# Fitting a minibinder to the helices of FlaF

This site mixes aliphatic and aromatic side chains with acids and amides, so a binder must cover oily surface while accommodating polar neighbours. The target is the flagellar biosynthesis regulator FlaF from Thiobacillus sp., and the binder has 63 residues in three helices. All structures and binding outcomes here are computed, and none is measured.

Target: MSAQNSTGQARHRVHPYEGMISEVAQLDNIAIRLLKVQQQWNDPNRVSQLADVLAASREVWHGIQTALAENALAVPLEVQHNLLILSVYADGKISACEAEPSTEGVGSLAALTRTLAGSLKEWRVAA

Starting design: MSILERFKEKRKKYKEEFFENTEPFSESAKKVWEKLYELAEEILEDMSEEEQEELFKKILKLA

Modelled complex:
């Protein structure tokens, strides 16, 4: 039995899904939006749609980095390290897509995004 | 010792600790950790040593 609100230690116990529940939902939405941009590459709105989803992607990955820096996820150091590797890689992919948009780059970012979201959902404990 | 060599030693040590201390964690958590480890390894394997070193430098700044 733990005192959640007065100690702050409730976040220290964290199942990773609970610590990043907003980020996981946003990763799903982002992956869908990236795939749509990829499938409709010649759409007149592609430039603005891509810019919007890349900005959203960067914000979500920053949220993940913040959760790691706050030690909000009670996971082994190896897992934290792997999440940091993914976050730095994702940031580079976002920057590359901003500088030189391509269907291959957008698809790669979408795949990374879906894989992470799926993995974090698997950590959810079924009630 | 170079940044790359330091990081490789840290990853080896963390991996050893993971295998020796897995009992407190559920099987589903272990499966997710394995997926994340494999994904990170795939990313690193596709990078040159120079690219890996730059990535690790950025990670050190975040820590």
């Amino acid at each position: 039995m733990s005192a959640q609100n007065s100690t702050g230690q409730a976040r220290h116990r964290v199942h990773p899904y609970e610590g990043m529940i907003s980020e996981v939902a946003q990763l799903d939405n982002i992956a869908i939006r990236l795939l749509k941009v990829q499938q409709q590459w010649n759409d007149p709105n592609r430039v603005s749609q891509l810019a919007d989803v890349l900005a959203a992607s960067r914000e979500v990955w920053h949220g993940i980095q913040t959760a790691l820096a706050e030690n909000a996820l009670a996971v082994p150091l190896e897992v934290q390290h792997n999440l940091l590797i993914l976050s730095v890689y994702a940031d580079g992919k976002i920057s590359a897509c901003e500088a030189e948009p391509s269907t291959e780059g957008v698809g790669s970012l979408a795949a990374l995004t879906r894989t992470l979201a799926g993995s974090l959902k698997e950590w959810r404990v079924a009630a | 010792m170079s940044i790359l060599e330091r990081f490789k030693e840290k990853r080896k040590k963390y991996k050893e600790e993971f295998f020796e201390n897995t009992e407190p964690f559920s099987e589903s958590a272990k499966k997710v950790w394995e997926k994340l480890y494999e994904l990170a390894e795939e990313i690193l394997e596709d990078m040159s040593e120079e690219e890996q070193e730059e990535l690790f430098k950025k990670i050190l700044k975040l820590a």

The starting design is the first incumbent, the best so far. Each trial edits the incumbent and is compared with it.

## p.Asp46Glu/p.Ile59Asn

Given p.Asp46Glu/p.Ile59Asn, the model expects greatly diminished binding. Binder Asp46 in helix 2 has no steady contact, while Ile59 in helix 3 rests on target Leu84 and Ile85. The variant has no reliable placement, leaving the cause unclear, and is dropped.

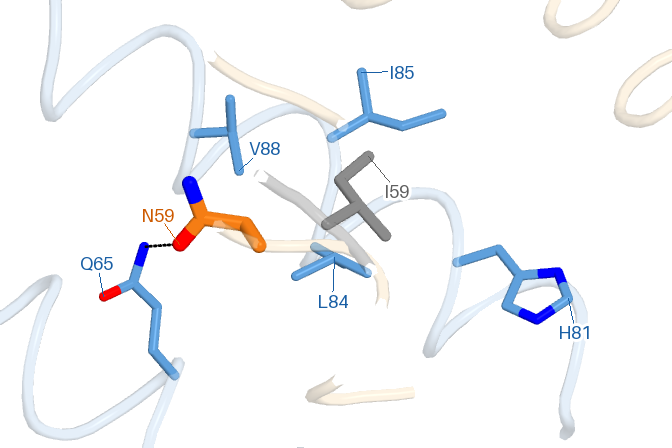
p.Ile59Asn near target Leu84 and Ile85, with the old side chain gray, the new orange and target residues blue. Each close-up shows one of several predicted models, with close polar atoms joined by dashes; some don't hold up in repeat predictions, and the text doesn't count them.

## p.Ile43Glu/p.Ile59Met

According to the model, p.Ile43Glu/p.Ile59Met sharply decreases binding, so the incumbent stays. Binder Ile43 in helix 2 lies against target Tyr89. Charge there may cost more than the still hydrophobic Met59, but no dependable structure emerges to check this.

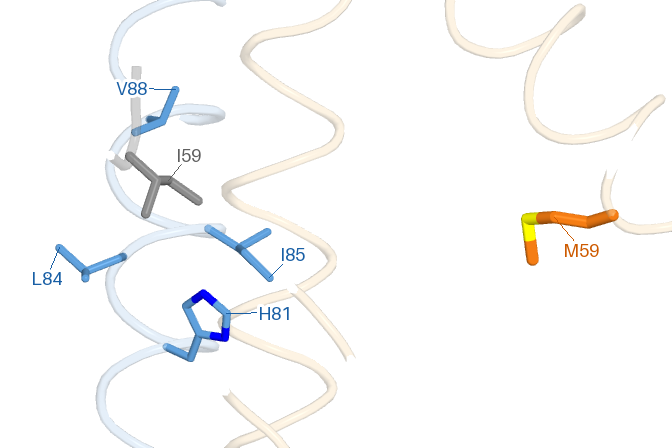
p.Ile59Met laid onto the earlier pose, near target Leu84 and Ile85.

## p.Phe25Asp/p.Leu62Phe

With p.Phe25Asp/p.Leu62Phe, the predicted grip loosens greatly, and the pair is discarded. Binder loop residues Phe25 and Leu62 originally meet target Pro76 and Gln65, respectively. Aspartate is probably a poor cover for proline's nonpolar ring, though the variant's placement is uncertain.

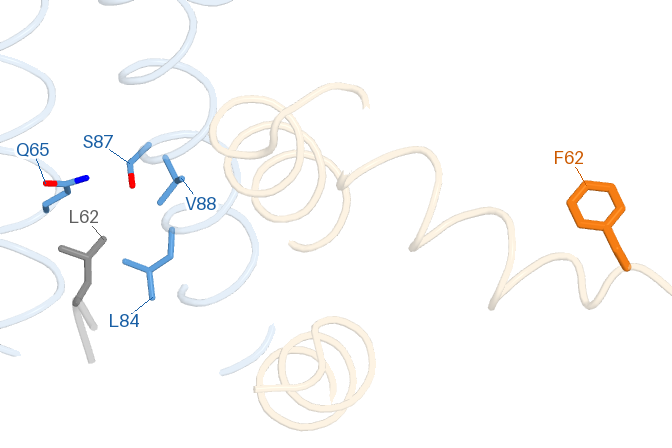
p.Leu62Phe laid onto the earlier pose, near target Gln65 and Leu84.

## p.Ser28Val/p.Ala40Trp

The prediction places p.Ser28Val/p.Ala40Trp far below the incumbent, which remains. In binder helix 2, Ser28 has no regular partner, whereas Ala40 sits against target Asn82 and Ile85. No credible complex results, perhaps because tryptophan overfills alanine's space.

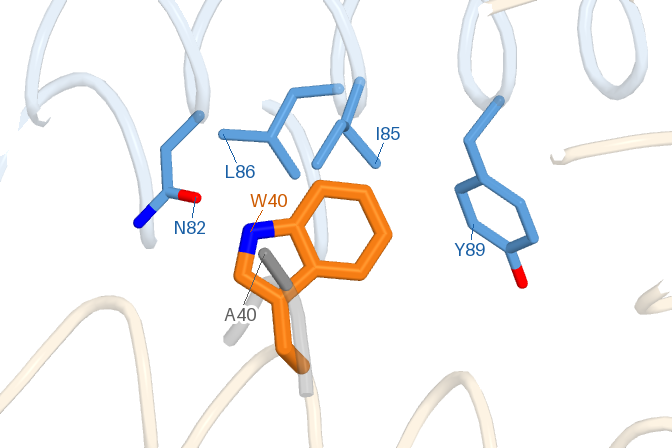
p.Ala40Trp near target Asn82, Ile85 and Leu86.

## p.Ala40Met/p.Leu55Lys/p.Lys58Phe

The p.Ala40Met/p.Leu55Lys/p.Lys58Phe variant is predicted to bind far more loosely and is set aside. In binder helix 3, Leu55 covers target Ile85 and Val88, and Lys58 also meets Val88. Bulk at 40 or charge at 55 could be responsible, but the new contacts are unresolved.

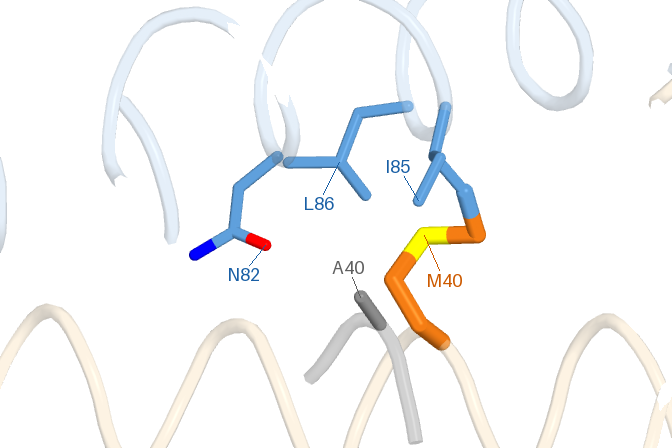
p.Ala40Met near target Asn82, Ile85 and Leu86.

## p.Ser28Gly/p.Leu62Phe

Given p.Ser28Gly/p.Leu62Phe, the model expects diminished binding, and the starting design stays. Glycine may destabilise binder helix 2, or phenylalanine may fit poorly where Leu62 meets target Gln65. Without a trustworthy complex, neither can be singled out.

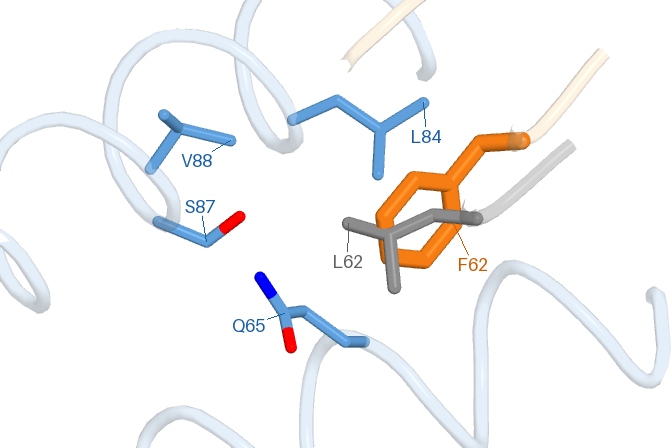
p.Leu62Phe near target Gln65, Leu84 and Val88.

## p.Phe18Leu/p.Ile43Ala

According to the model, p.Phe18Leu/p.Ile43Ala increases binding, making it the incumbent. Both smaller side chains keep their target partners: Glu78 for Leu18 in helix 1, Tyr89 for Ala43.

Less bulk may let the binder settle differently. Its Tyr14 gains a hydrogen bond to target His81, Ser26 gains one to the Ala126 backbone, and Leu44 reaches Ile85. Binder Lys58 leaves Val88, and Ile59 leaves Leu84.

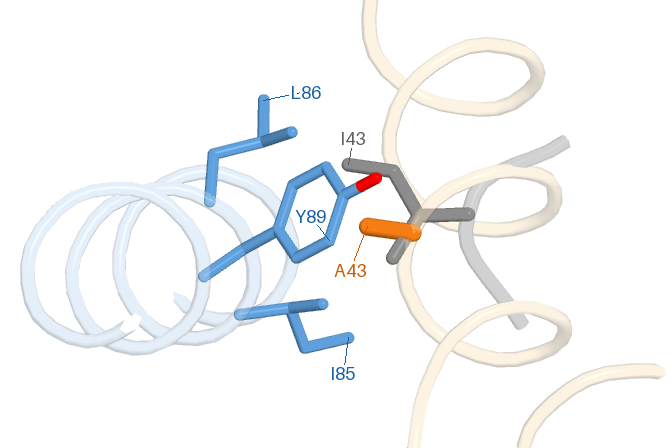
p.Ile43Ala near target Ile85, Leu86 and Tyr89.

## p.Ala29Gln/p.Ile59Asn

With p.Ala29Gln/p.Ile59Asn, the predicted grip loosens, and neither edit is kept. In binder helix 2, Gln29 leans on target Ala126, which alanine only grazes. Position 59 trades target His81 and Ile85 for Leu84. The hydrogen bonds from binder Tyr14 and Ser26 disappear, possibly contributing to the loss.

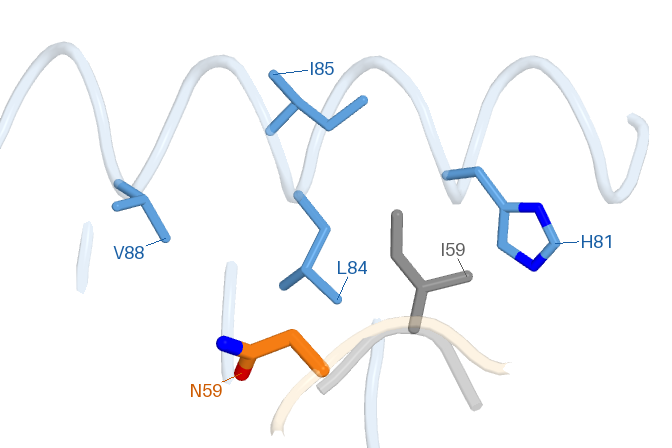
p.Ile59Asn near target His81, Leu84 and Ile85.

## p.Tyr14Asn/p.Leu36Ser/p.Asp46Glu

The prediction places p.Tyr14Asn/p.Leu36Ser/p.Asp46Glu below the incumbent, so it is dropped. Binder Asn14 keeps target Glu78 but loses His81, and Glu46 preserves the hydrogen bond Asp46 now makes to Tyr89. In helix 2, Leu36 lightly touches a largely nonpolar pocket including target Val79, Leu86 and Trp123. Serine instead bonds to Asn82 and the binder shifts, suggesting that this bond does not replace hydrophobic filling.

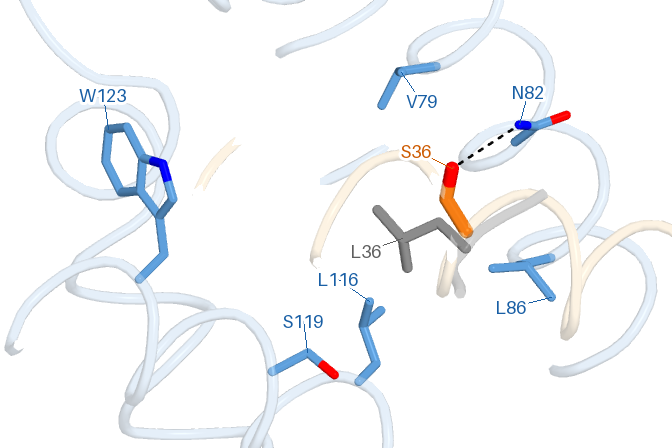
p.Leu36Ser near target Val79, Asn82, Leu86 and Trp123.

## p.Glu41Ser/p.Glu49Asp/p.Ile59Asn

The p.Glu41Ser/p.Glu49Asp/p.Ile59Asn variant is predicted to bind more loosely and goes no further. Binder positions 41 and 49, in helices 2 and 3, lack steady contacts before and after. Asn59 again exchanges target His81 and Ile85 for Leu84, and the binder's Tyr14 and Ser26 bonds vanish. Position 59 is a suspect, but indirect effects remain possible.

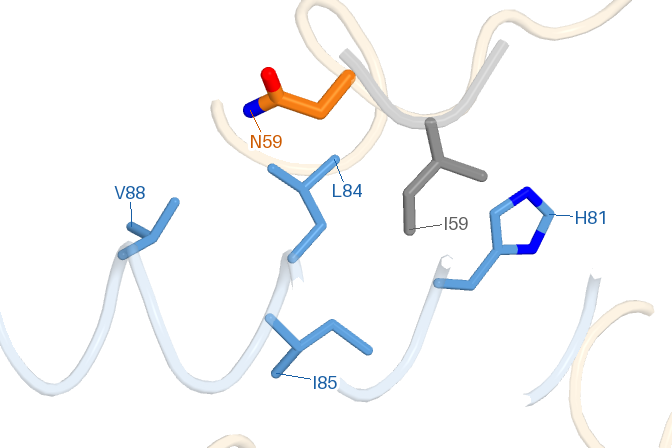
p.Ile59Asn beside target His81, Leu84, Ile85 and Val88.

## p.Glu17Tyr/p.Val32Asn/p.Leu62Ile

Given p.Glu17Tyr/p.Val32Asn/p.Leu62Ile, the model expects greatly diminished binding, and the incumbent holds. Tyr17 in binder helix 1 removes a like charge near target Glu78 but finds no partner. In helix 2, Val32 covers target Glu122 and Trp123, whereas Asn32 meets Ser119 and Glu122. Ile62 only brushes Leu84, which leucine rests against. Lost nonpolar packing plausibly outweighs the electrostatic relief.

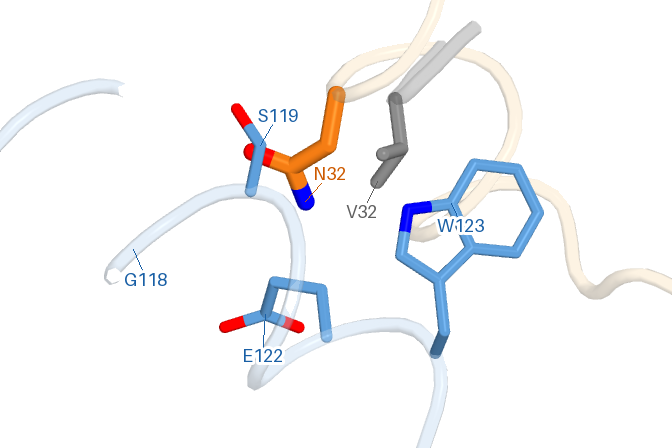
p.Val32Asn near target Ser119, Glu122 and Trp123.

## p.Ala29Gln/p.Leu62Met

According to the model, p.Ala29Gln/p.Leu62Met increases binding, and both edits carry forward. Binder Gln29 now lies against target Trp123, while Met62 keeps Leu84 and adds Gln80 and His81. Methionine's flexible chain may follow this surface better than branched leucine. The gain comes despite losing binder Ser26's hydrogen bond.

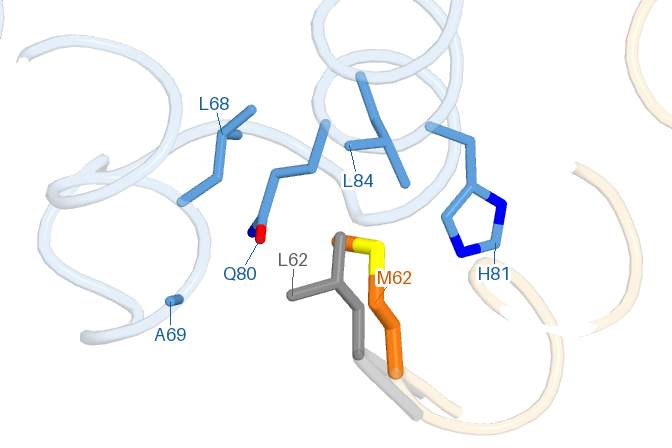
p.Leu62Met near target Gln80, His81 and Leu84.

## p.Tyr14Lys/p.Lys35Phe/p.Asp46Glu

With p.Tyr14Lys/p.Lys35Phe/p.Asp46Glu, the predicted grip tightens, giving a new incumbent. Binder Lys14 gives up target His81 and only skims Glu78, although their charges are complementary. In helix 2, position 35 exchanges a salt bridge with target Glu122 for packing against Thr115, and Glu46 keeps the bond to Tyr89. These contacts do not readily explain the gain.

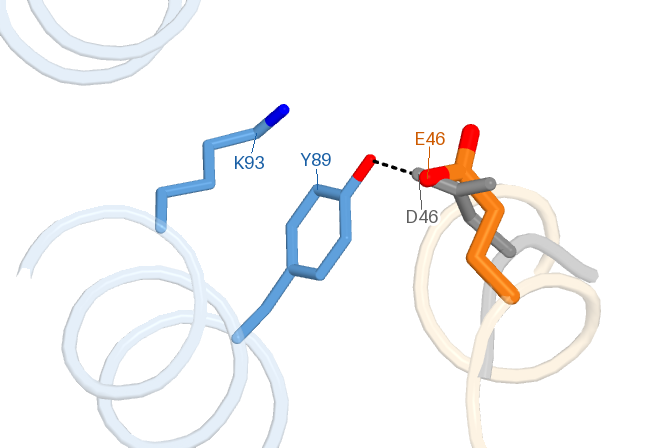
p.Asp46Glu near target Tyr89 and Lys93.

## p.Phe25Val/p.Leu36His

The prediction places p.Phe25Val/p.Leu36His far below the incumbent, which stands. Binder Phe25 spans target Pro76 and Trp123, but valine holds neither. His36 keeps leucine's contact with target Ser119 and adds a hydrogen bond, yet the binder shifts. Lost aromatic cover and polarity in the pocket may both hurt.

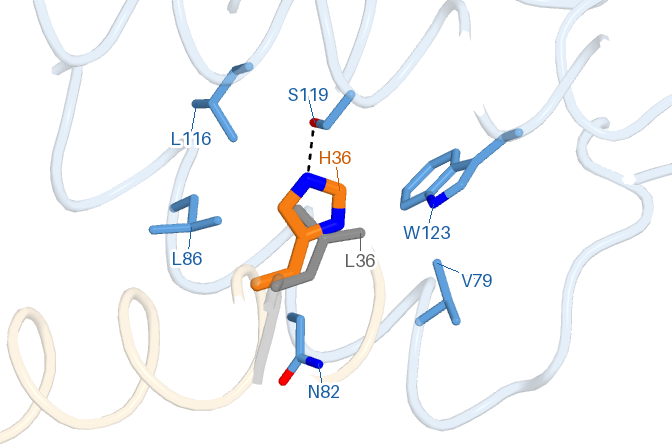
p.Leu36His near target Leu86, Ser119 and Trp123.

## p.Phe35Ile/p.Met47Arg

The p.Phe35Ile/p.Met47Arg variant is predicted to bind far more loosely and is discarded. Binder Phe35 meets target Thr115, and loop residue Met47 covers Ile85, Val88 and Tyr89. Arginine would bring charge onto that hydrophobic patch, a plausible penalty, though the variant cannot be reliably positioned.

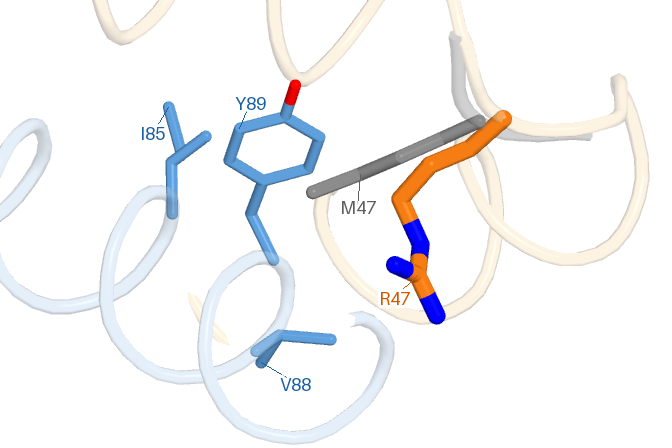
p.Met47Arg near target Ile85, Val88 and Tyr89.

## p.Val32Ile/p.Ser48Thr/p.Ile59Asn

Given p.Val32Ile/p.Ser48Thr/p.Ile59Asn, the model expects improved binding, and all three are kept. Binder Ile32 retains target Ser119, Glu122 and Trp123, perhaps covering them more fully. Loop position 48 still has no steady partner. Asn59 leaves target His81 and Ile85 and just grazes Leu84, so its earlier losses do not make it universally intolerable.

Binder Phe7 and Lys58 gain contacts with target Ile85 and Leu84, respectively, possibly compensating, and Trp33 bonds to the Glu78 backbone.

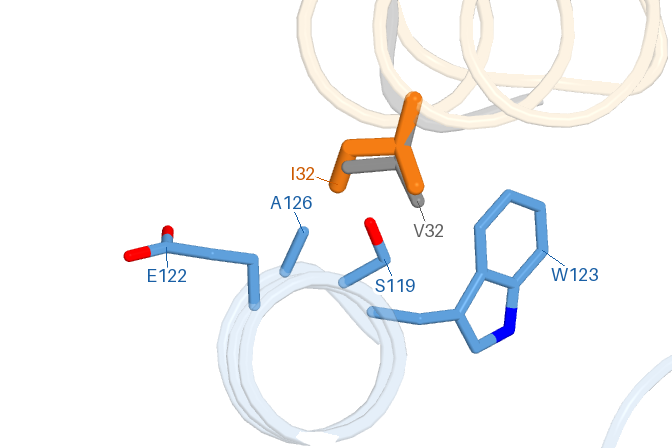
p.Val32Ile near target Ser119, Glu122 and Trp123.

## What the predictions favor

The best design carries p.Tyr14Lys/p.Phe18Leu/p.Ala29Gln/p.Val32Ile/p.Lys35Phe/p.Ile43Ala/p.Asp46Glu/p.Ser48Thr/p.Ile59Asn/p.Leu62Met. It is predicted to bind far better than the start, with a confidently modelled interface.

Final design: MSILERFKEKRKKKKEELFENTEPFSESQKKIWEFLYELAEEALEEMTEEEQEELFKKNLKMA

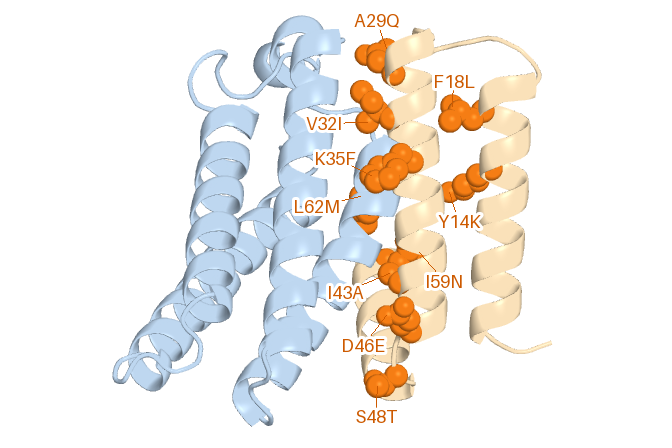
The final complex, with target pale blue, binder pale orange and side chains that differ from the start as orange spheres.

Since no edit is tested alone, individual preferences are inferences. The predictions favor nonpolar cover across target Leu84, Ile85, Val88 and Tyr89, supplied by binder Met47, Leu55 and flexible Met62, with small alanines at 40 and 43. Around target Trp123, they favor an aromatic at binder 25 and a branched hydrophobe at 32, with leucine beside them at 36.

Hydrogen bonds supplement this packing: binder Arg11 to target Asn82, Trp33 to the Glu78 backbone, and Glu46 to Tyr89. The models argue against bulk at binder 40, charge at 43, 47 or 55, polar replacements at 32 or 36, and loss of the ring at 25. The effect of asparagine at 59 appears to depend on the edits around it.